# Minibinder mutations against a Flavobacterium DUF4890 domain-containing protein

Target sequence: MKKLLVIAALALCTTAMNAQEKKSLENGAKELNLPIEQVDQLKSMAAERTQKIQDVKKLKLESAEEKAKIQEINKEYWPKTQRILGPEKMKEWNAYWQK

Starting binder sequence: DEEEEEEIDEELEEKLLDIIIEMSFEELMYALLQMREIAEEEGDTEALRRIEELIAILKRIMSGPEYDERLWRKFLRKFVRVLMSA

Computed backbone of the complex, before any changes:
């Protein structure tokens, strides 16, 4: 029986897509009342991360090598989020996503 | 009523890893919280326990000032195991 797995896979897929009244970068930025400059930086960083991942996938590497390169991209972008928000806003950002 | 079990473990694992590693920590947390709601509604206490463990690990990862590769690898292994055993 795979009902929960199918539901989990659908939840994972829909979370990667924009949807109404779901948690999102945009809604989190609004709740935290982030300055437009920080909102723009977060959006640009998210788009750049996504583009870099797609560029790696275009290389058609072996699966393990592809995953390793994607993980290197992720290592680059998590500290950038912290630098954009600063320590105070970072705690609020985490609380928004974790609630 | 009973769905046919297929021996596609390797292919399914690969697809799940692809999805997980491409998601941000924010997106992963949101997905885990939704999965928690589903497990609670289904009364699946074993899945719920495993999902709560994943949430706790991810919270620790998100709290660190740097990317914690050891916690991330632990998170990935446990997440895939939960999804493959569900």
């Amino acid at each position: 029986m795979k009902k929960l797995l199918v539901i989990a896979a659908l939840a994972l897929c829909t979370t990667a897509m924009n949807a109404q009244e779901k948690k999102s970068l945009e809604n989190g930025a609004k709740e935290l009342n982030l300055p437009i400059e920080q909102v723009d930086q977060l959006k640009s960083m998210a788009a750049e991360r996504t583009q870099k991942i797609q560029d790696v996938k275009k290389l058609k590497l072996e699966s393990a090598e592809e995953k390793a390169k994607i993980q290197e991209i992720n290592k680059e972008y998590w500290p950038k989020t912290q630098r954009i928000l600063g320590p105070e806003k970072m705690k609020e950002w985490n609380a928004y996503w974790q609630k | 009523d009973e769905e046919e079990e297929e021996e596609i473990d390797e292919e399914l694992e690969e697809k799940l890893l692809d999805i997980i590693i491409e998601m941000s920590f924010e997106e992963l947390m949101y997905a885990l919280l939704q999965m928690r709601e589903i497990a609670e509604e289904e009364g699946d206490t074993e899945a719920l326990r495993r999902i709560e463990e994943l949430i706790a690990i991810l919270k620790r990862i998100m709290s660190g000032p740097e990317y914690d590769e050891r916690l991330w690898r632990k998170f990935l292994r446990k997440f895939v195991r939960v999804l493959m055993s569900a």

All structures and binding effects described here were predicted by computation, and none was measured experimentally.

## Glutamate 3 to aspartate, glutamate 22 to histidine

In the binder's first helix, Glu3 grazed target Lys2, while Glu22 formed a salt bridge with target Lys57 and contacted Ile53 and Arg49. Predicted affinity was essentially unchanged, so the starting design remained the current lead. Asp3 made no stable contact. His22 kept the backbone hydrogen bond to target Arg49, hydrogen-bonded to Lys57 and reached Ile70, possibly offsetting the lost salt bridge.

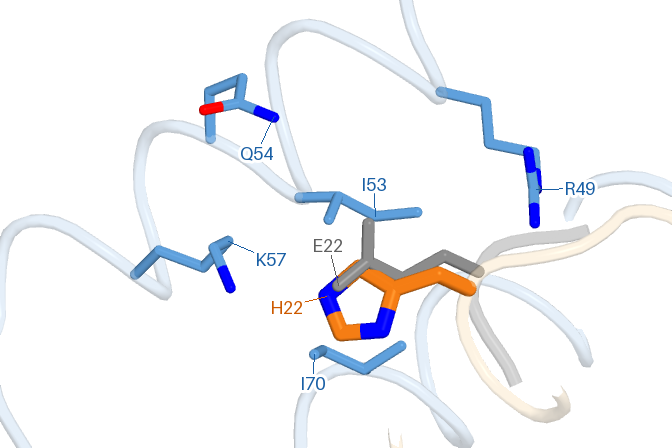
Glutamate 22 to histidine near target Arg49, Lys57 and Ile70, with the old side chain gray, the new one orange and target residues blue. These views use one predicted model apiece and draw its polar contacts as dashes; the discussion ignores those that don't recur across predictions.

## Lysine 59 to glutamate, tyrosine 67 to phenylalanine

Binder Lys59, in helix 3, lay against target Gln98; the loop residue Tyr67 hydrogen-bonded to target Gln71 and touched Asn74 and Lys75. The result was a large predicted loss, and both mutations were dropped. Glu59 hydrogen-bonded to target Gln98, but Phe67, lacking a hydroxyl, lost Gln71 and rested on Lys75 and Trp78. Binder Met62 also lost its backbone hydrogen bond to target Asn94. Either the charge reversal or the missing hydroxyl may have contributed.

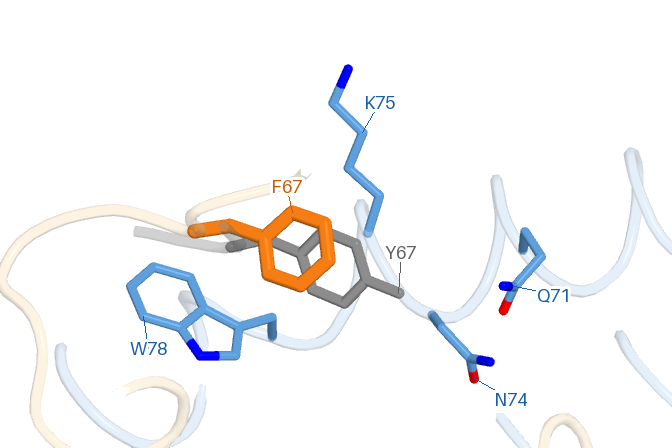
Tyrosine 67 to phenylalanine, with target Gln71, Asn74, Lys75 and Trp78.

## Aspartate 18 to serine, tyrosine 30 to methionine

Binder Asp18, in helix 1, paired with target Lys67 but also sat near the negatively charged Glu66. Binder Tyr30, in helix 2, leaned on target Lys23 and Trp97. This candidate came out ahead in the prediction and became the current lead. Ser18 only brushed target Lys67, and Met30 kept the tyrosine's partners. Relief of charge repulsion or a more flexible fit beside the tryptophan could explain the gain.

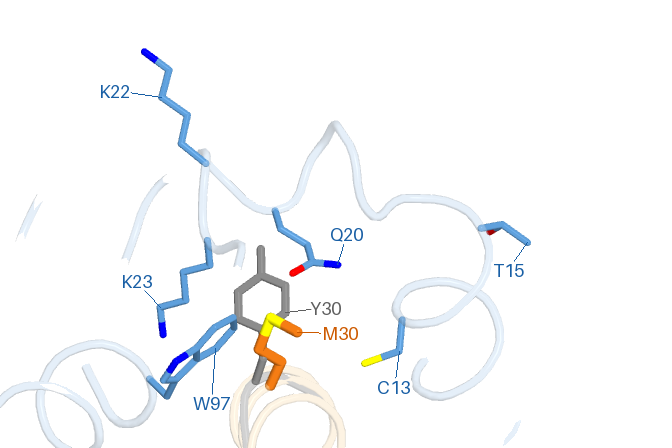
Tyrosine 30 to methionine, with target Lys23 and Trp97.

## Leucine 16 to aspartate, tyrosine 67 to lysine

Binder Leu16, in helix 1, skimmed target Leu10, and Tyr67 now rested on target Lys75 and Trp78. Predicted affinity was lower, and the current lead stood. Neither new residue held a contact. A positive charge may be poorly suited beside target Lys75, and aspartate may have weakened the binder's helix.

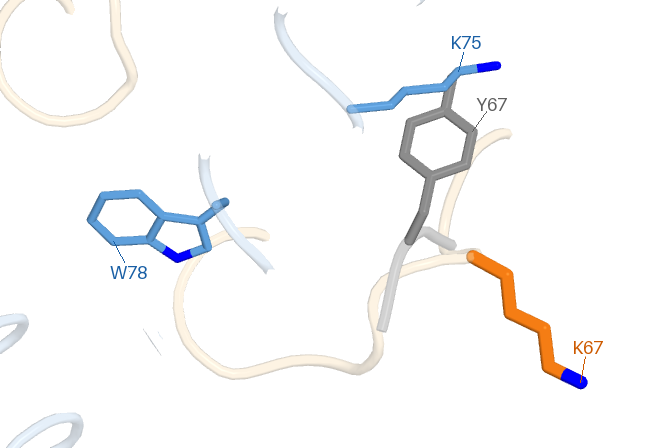
Tyrosine 67 to lysine, with target Lys75 and Trp78.

## Leucine 17 to glutamine, leucine 33 to asparagine

Binder Leu17 lay along target Lys67, and Leu33, in helix 2, against target Gln98. Together the mutations were expected to reduce affinity and were not kept. The binder shifted, with Gln17 hydrogen-bonding to target Lys67 and Asn33 to the backbone from Trp97 to Lys99. Such bonds compete with water and may not have repaid the loss of nonpolar surface.

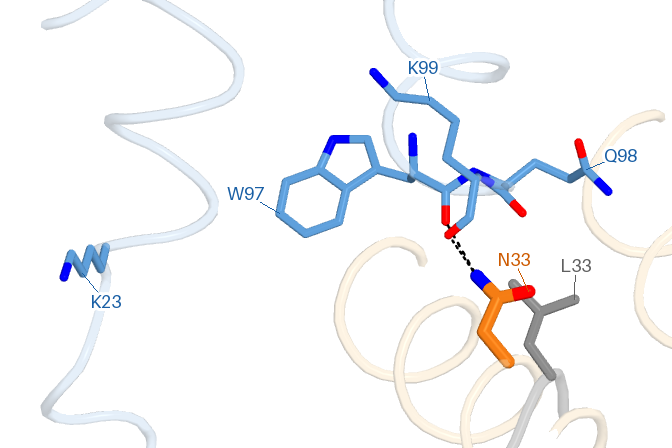
Leucine 33 to asparagine, with target Trp97, Gln98 and Lys99.

## Glutamate 26 to aspartate, glutamate 66 to tyrosine

Binder Glu26, in helix 2, hydrogen-bonded to target Trp93 and touched Trp97; the binder's loop residue Glu66 made a backbone hydrogen bond to target Trp78. The candidate came out behind in the prediction and was discarded. Tyr66 preserved the backbone bond, while Asp26 switched its hydrogen bond to target Trp97. The shorter side chain may have held its charge unfavorably close to that ring.

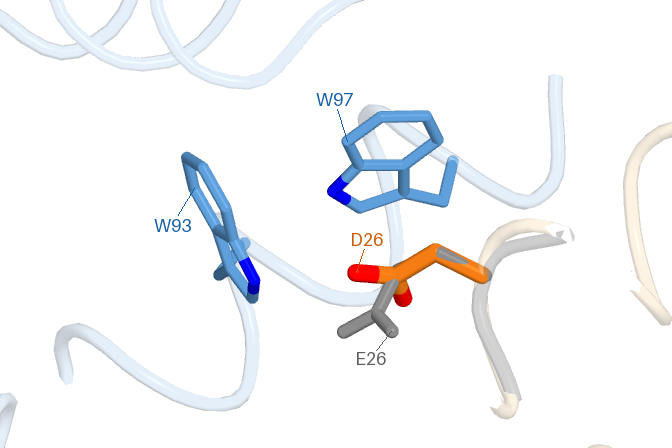
Glutamate 26 to aspartate, with target Trp93 and Trp97.

## Glutamate 22 to tyrosine, phenylalanine 25 to methionine

Binder Glu22 bridged to target Lys57, and Phe25, in helix 2, sat against target Trp78. A predicted loss left the current lead in place. Tyr22 exchanged the salt bridge for a hydrogen bond to target Glu66 and contact with Ile70; Met25 still met Trp78. Since histidine had been tolerated without the bridge, tyrosine's bulk or the missing ring at position 25 seemed likelier causes.

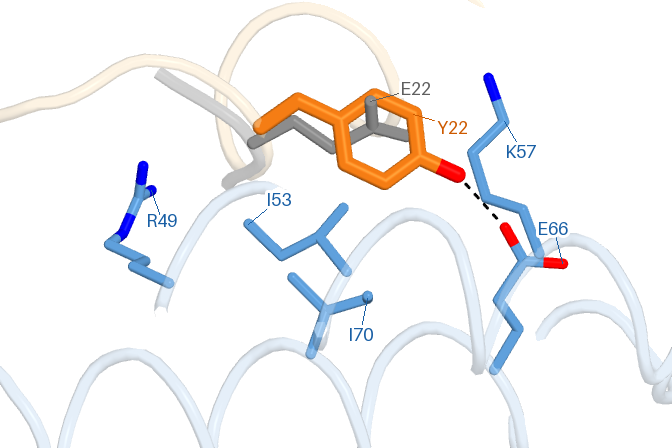
Glutamate 22 to tyrosine, with target Lys57, Glu66 and Ile70.

## Glutamate 26 to leucine, alanine 47 to glutamate

Binder Glu26 engaged target Trp93 and Trp97, whereas Ala47, in helix 3, had no lasting contact. Predicted affinity was far lower, and the pair was rejected. In a shifted arrangement, Leu26 met target Leu25, Glu47 met target Leu5, and binder Met30 left target Lys23 and Trp97. The exposed leucine may have favored a different hydrophobic patch.

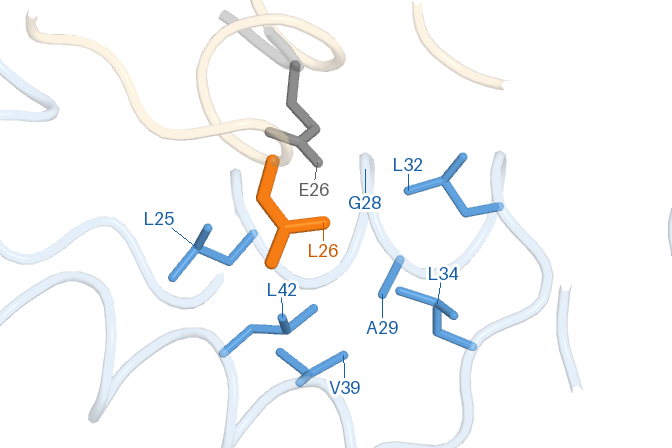
Glutamate 26 to leucine, with target Leu25, Ala29 and Leu32.

## Leucine 17 to methionine, serine 24 to threonine

Binder Leu17 touched target Lys67, and the loop residue Ser24 grazed target Arg49. The prediction was about level, so neither mutation was adopted. Met17 kept its partner and Thr24 fitted more closely against target Arg49. Methionine apparently replaced leucine's nonpolar contact adequately.

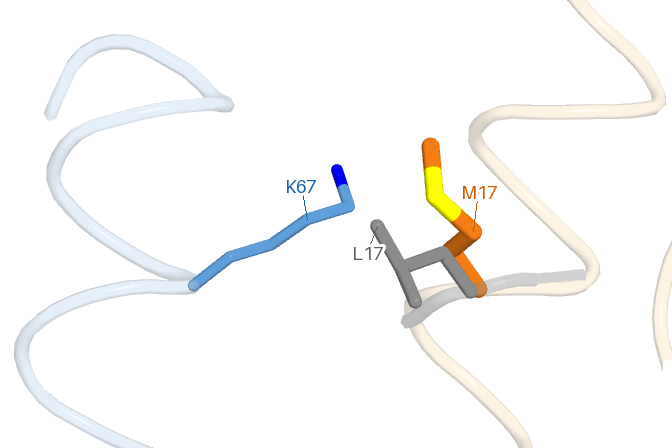
Leucine 17 to methionine, with target Lys67.

## Leucine 16 to isoleucine, leucine 33 to methionine

Binder Leu16 lightly touched target Leu10, and Leu33 adjoined target Gln98. These mutations were expected to hurt binding and were set aside. Ile16 had no stable contact, while Met33 stayed on target Gln98. The contacts offered little explanation, although β-branched isoleucine suits helices less well than leucine.

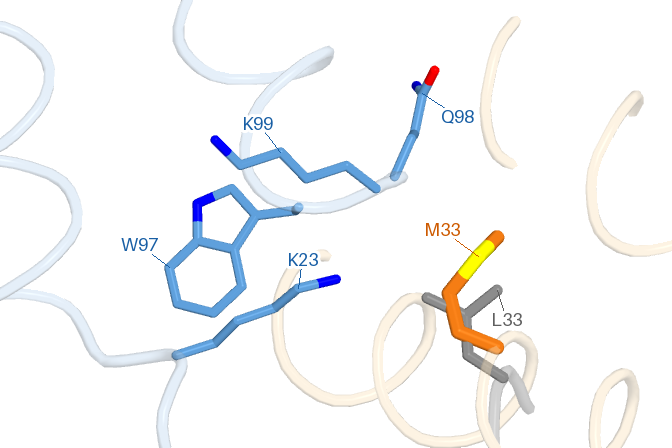
Leucine 33 to methionine, with target Trp97 and Gln98.

## Serine 18 to tryptophan, isoleucine 19 to methionine

In helix 1, binder Ser18 and Ile19 made only glancing contact with target Lys67 and Leu10, respectively. The candidate fell behind the current lead in the prediction. Trp18 spread across target Ser63, Glu66, Lys67 and Ile70, and Met19 reached target Leu12. However, the binder moved and its Trp72 lost a hydrogen bond to target Gln71, suggesting that the added bulk displaced useful contacts.

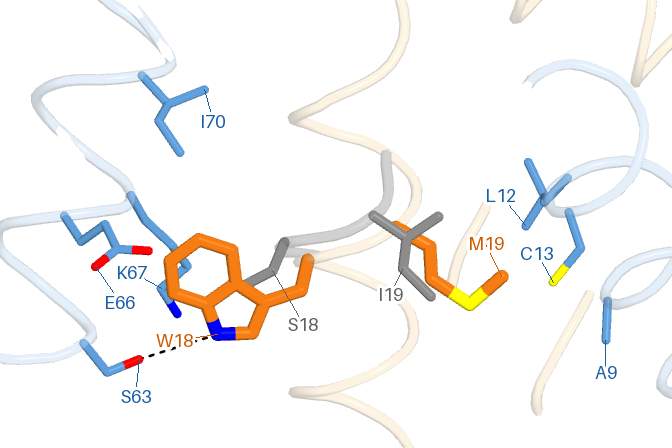
Serine 18 to tryptophan and isoleucine 19 to methionine, with target Leu12, Ser63, Glu66, Lys67 and Ile70.

## Tyrosine 67 to proline, serine 85 to alanine

Binder Tyr67 contacted target Lys75 and Trp78, while Ser85, in helix 4, brushed target Lys2. No clear predicted gain or loss followed, and the current lead stayed. Pro67 retained target Trp78, and Ala85 grazed Met1. An aromatic ring at position 67 therefore appeared dispensable.

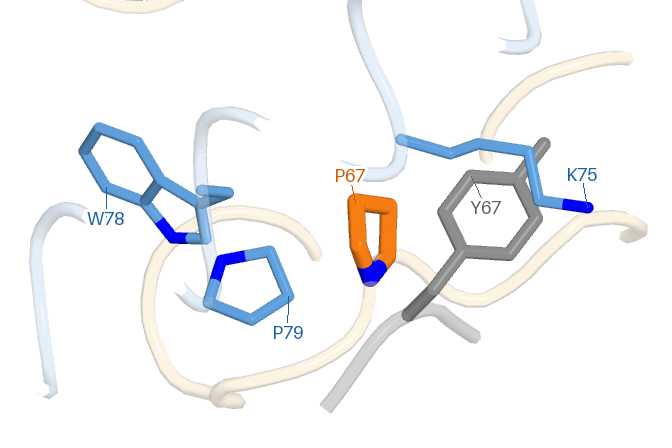
Tyrosine 67 to proline, with target Lys75, Trp78 and Pro79.

## Glutamate 26 to aspartate, aspartate 68 to asparagine

Binder Glu26 hydrogen-bonded to target Trp93, and the loop residue Asp68 lay at the edge of target Trp78. This pair was expected to reduce affinity sharply and was dropped. Asp26 again bonded to target Trp97, while Asn68 remained peripheral. The repeated predicted loss cast suspicion on Asp26, but the contacts did not account for its size.

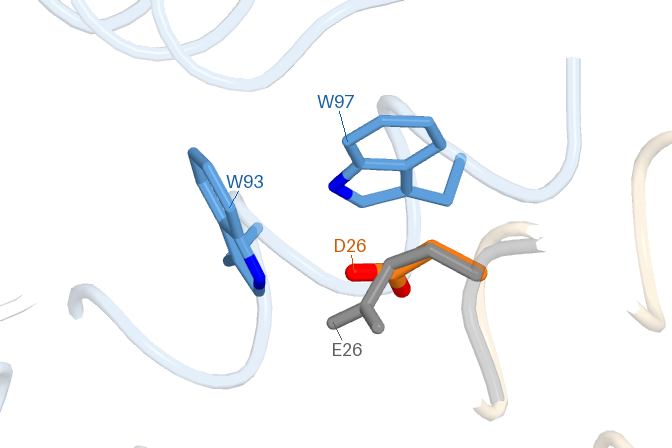
Glutamate 26 to aspartate, with target Trp93 and Trp97.

## Glutamate 26 to alanine, aspartate 68 to glutamate

Binder Glu26 contacted target Trp93 and Trp97, and Asp68 skimmed target Trp78. Predicted affinity hardly moved, and neither mutation was retained. Glu68 stayed marginal, while Ala26 touched target Trp97 without bonding to Trp93. That hydrogen bond thus seemed to contribute little.

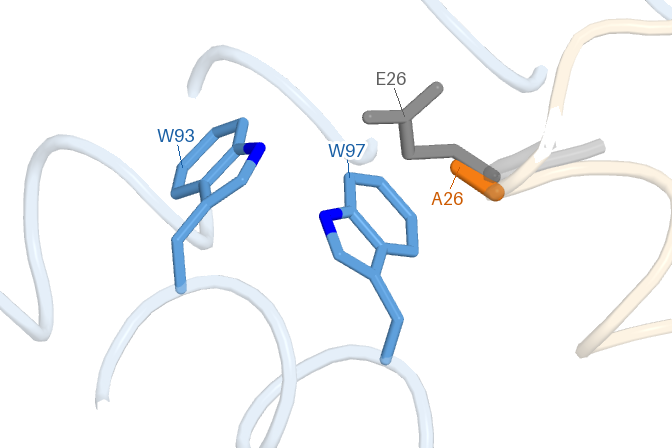
Glutamate 26 to alanine, with target Trp93 and Trp97.

## Glutamate 27 to leucine, glutamine 34 to lysine

In helix 2, binder Glu27 had no regular partner and Gln34 grazed target Leu12. The outcome was a predicted loss, leaving the current lead unchanged. Leu27 just reached target Asn18, and Lys34 held no contact. These small differences explained little, though a less negative binder might suit this lysine-rich target less well.

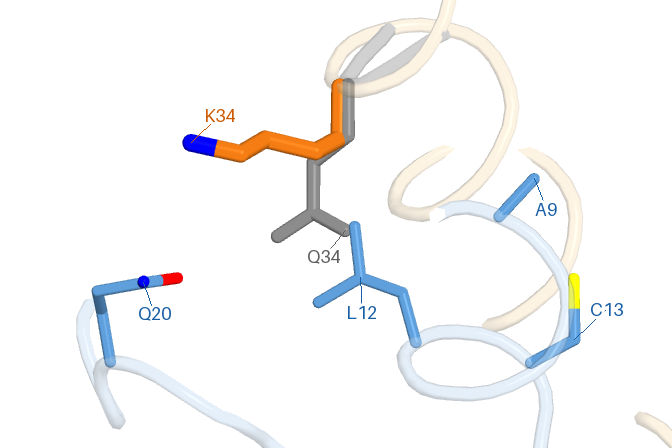
Glutamine 34 to lysine, with target Leu12 and Cys13.

## Glutamate 26 to proline, tryptophan 72 to glutamate

Binder Glu26 met target Trp93 and Trp97; Trp72, in helix 4, hydrogen-bonded to target Gln71 and touched Trp78. The candidate roughly tied with the current lead in the prediction and did not replace it. Pro26 contacted target Trp78 and Trp97, whereas Glu72 only brushed Gln71 and Asn74. Better packing at one site may have balanced weaker contact at the other.

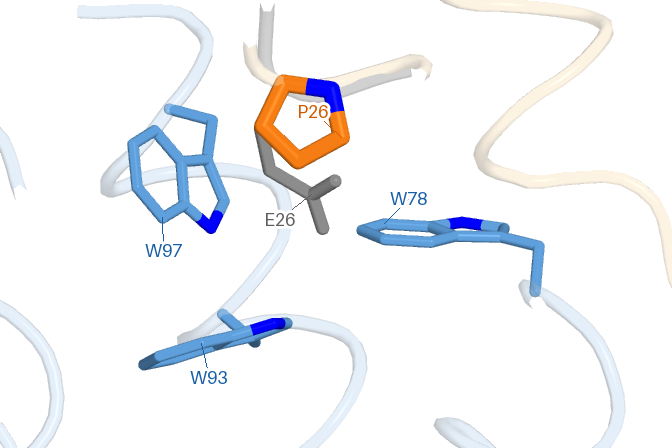
Glutamate 26 to proline, with target Trp78, Trp93 and Trp97.

## Serine 24 to aspartate, leucine 83 to phenylalanine

Binder Ser24 lightly touched target Arg49, as did Leu83, in helix 4, with target Val6. Predicted affinity was similar, and the pair was not kept. Asp24 formed no salt bridge with the arginine. Phe83 covered target Leu5, Ala8 and Ala9, but extra packing there seemed to add little.

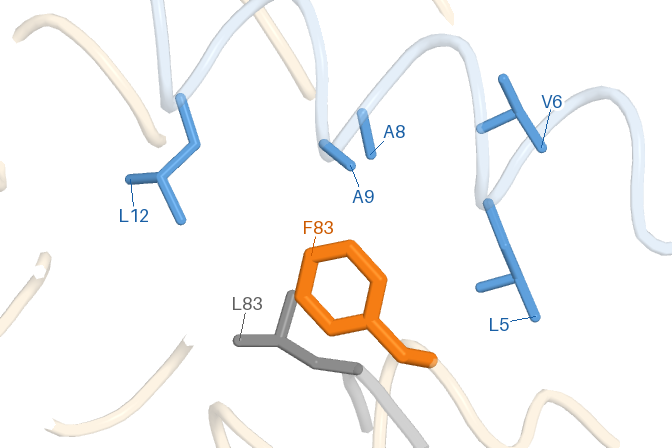
Leucine 83 to phenylalanine, with target Leu5, Val6, Ala8 and Ala9.

## Serine 18 to glycine, serine 24 to threonine

Binder Ser18 and Ser24 skimmed target Lys67 and Arg49, respectively. The mutations were expected neither to help nor to hurt appreciably, and the current lead remained. Gly18 still grazed target Lys67, suggesting that serine's hydroxyl mattered little. Thr24 nestled against target Arg49 and Tyr77, again without predicted benefit.

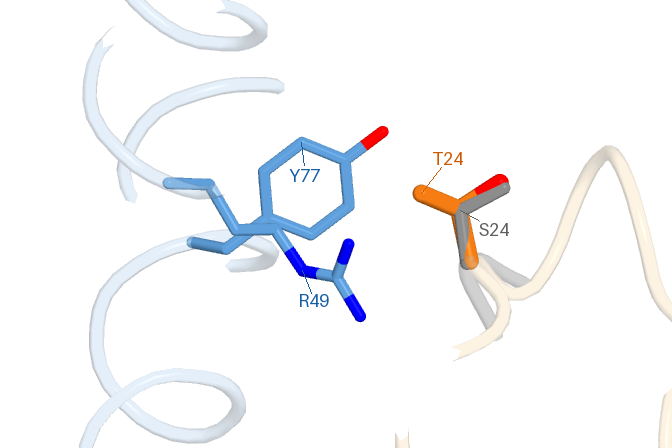
Serine 24 to threonine, with target Arg49 and Tyr77.

## Phenylalanine 25 to tyrosine, glutamate 26 to proline

Binder Phe25 rested on target Trp78, and Glu26 engaged target Trp93 and Trp97. Predicted affinity was higher, and this candidate became the current lead. The binder shifted: Tyr25 kept target Trp78, Pro26 touched both Trp78 and Trp97, and binder Met62 gained packing and a backbone hydrogen bond with target Trp78. Proline is well tolerated at the start of a helix, and its ring probably suited the tryptophans, although neither mutation was tested alone.

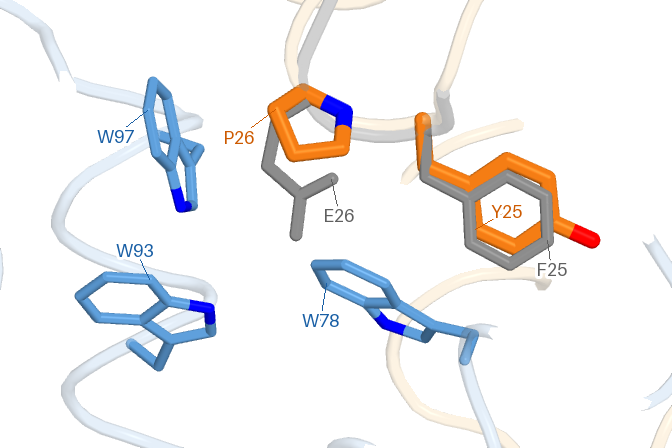
Phenylalanine 25 to tyrosine and glutamate 26 to proline, with target Trp78, Trp93 and Trp97.

## The final design

The best design overall combined Ser18, Tyr25, Pro26 and Met30. It showed a large predicted gain over the starting binder, and its interface was modelled with confidence.

Final binder sequence: DEEEEEEIDEELEEKLLSIIIEMSYPELMMALLQMREIAEEEGDTEALRRIEELIAILKRIMSGPEYDERLWRKFLRKFVRVLMSA

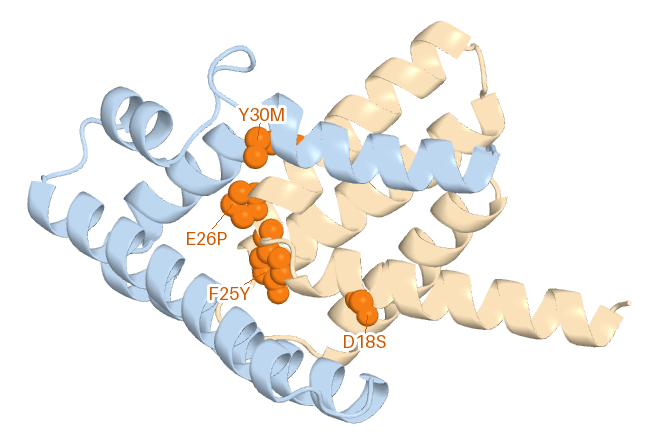
The final complex, with the target pale blue, the binder pale orange and the side chains that differ from the start as orange spheres.

## What the predictions favor

Target Trp78 and Trp97 were central to the modelled interface. The predictions favored an aromatic residue at binder position 25, compact proline at 26 and methionine at 30 against them, with binder Met62 bonding through its backbone to target Trp78 and Asn94.

Along helix 1, they favored a nonpolar residue at position 17 and a small, uncharged one at 18 beside target Lys67. Binder Glu14 and Glu22 formed salt bridges with target Lys67 and Lys57, though histidine was tolerated at 22, and binder Ile21 lay against target Lys67, Ile70 and Gln71. Binder positions 24 and 83 appeared permissive.

The predictions argued against aspartate or leucine at binder position 26, bulky aromatics at 18 or 22, lysine or phenylalanine at 67, glutamate at 59, and replacing Leu16 or Leu33. Because every candidate carried paired mutations, these preferences for individual positions remain inferences.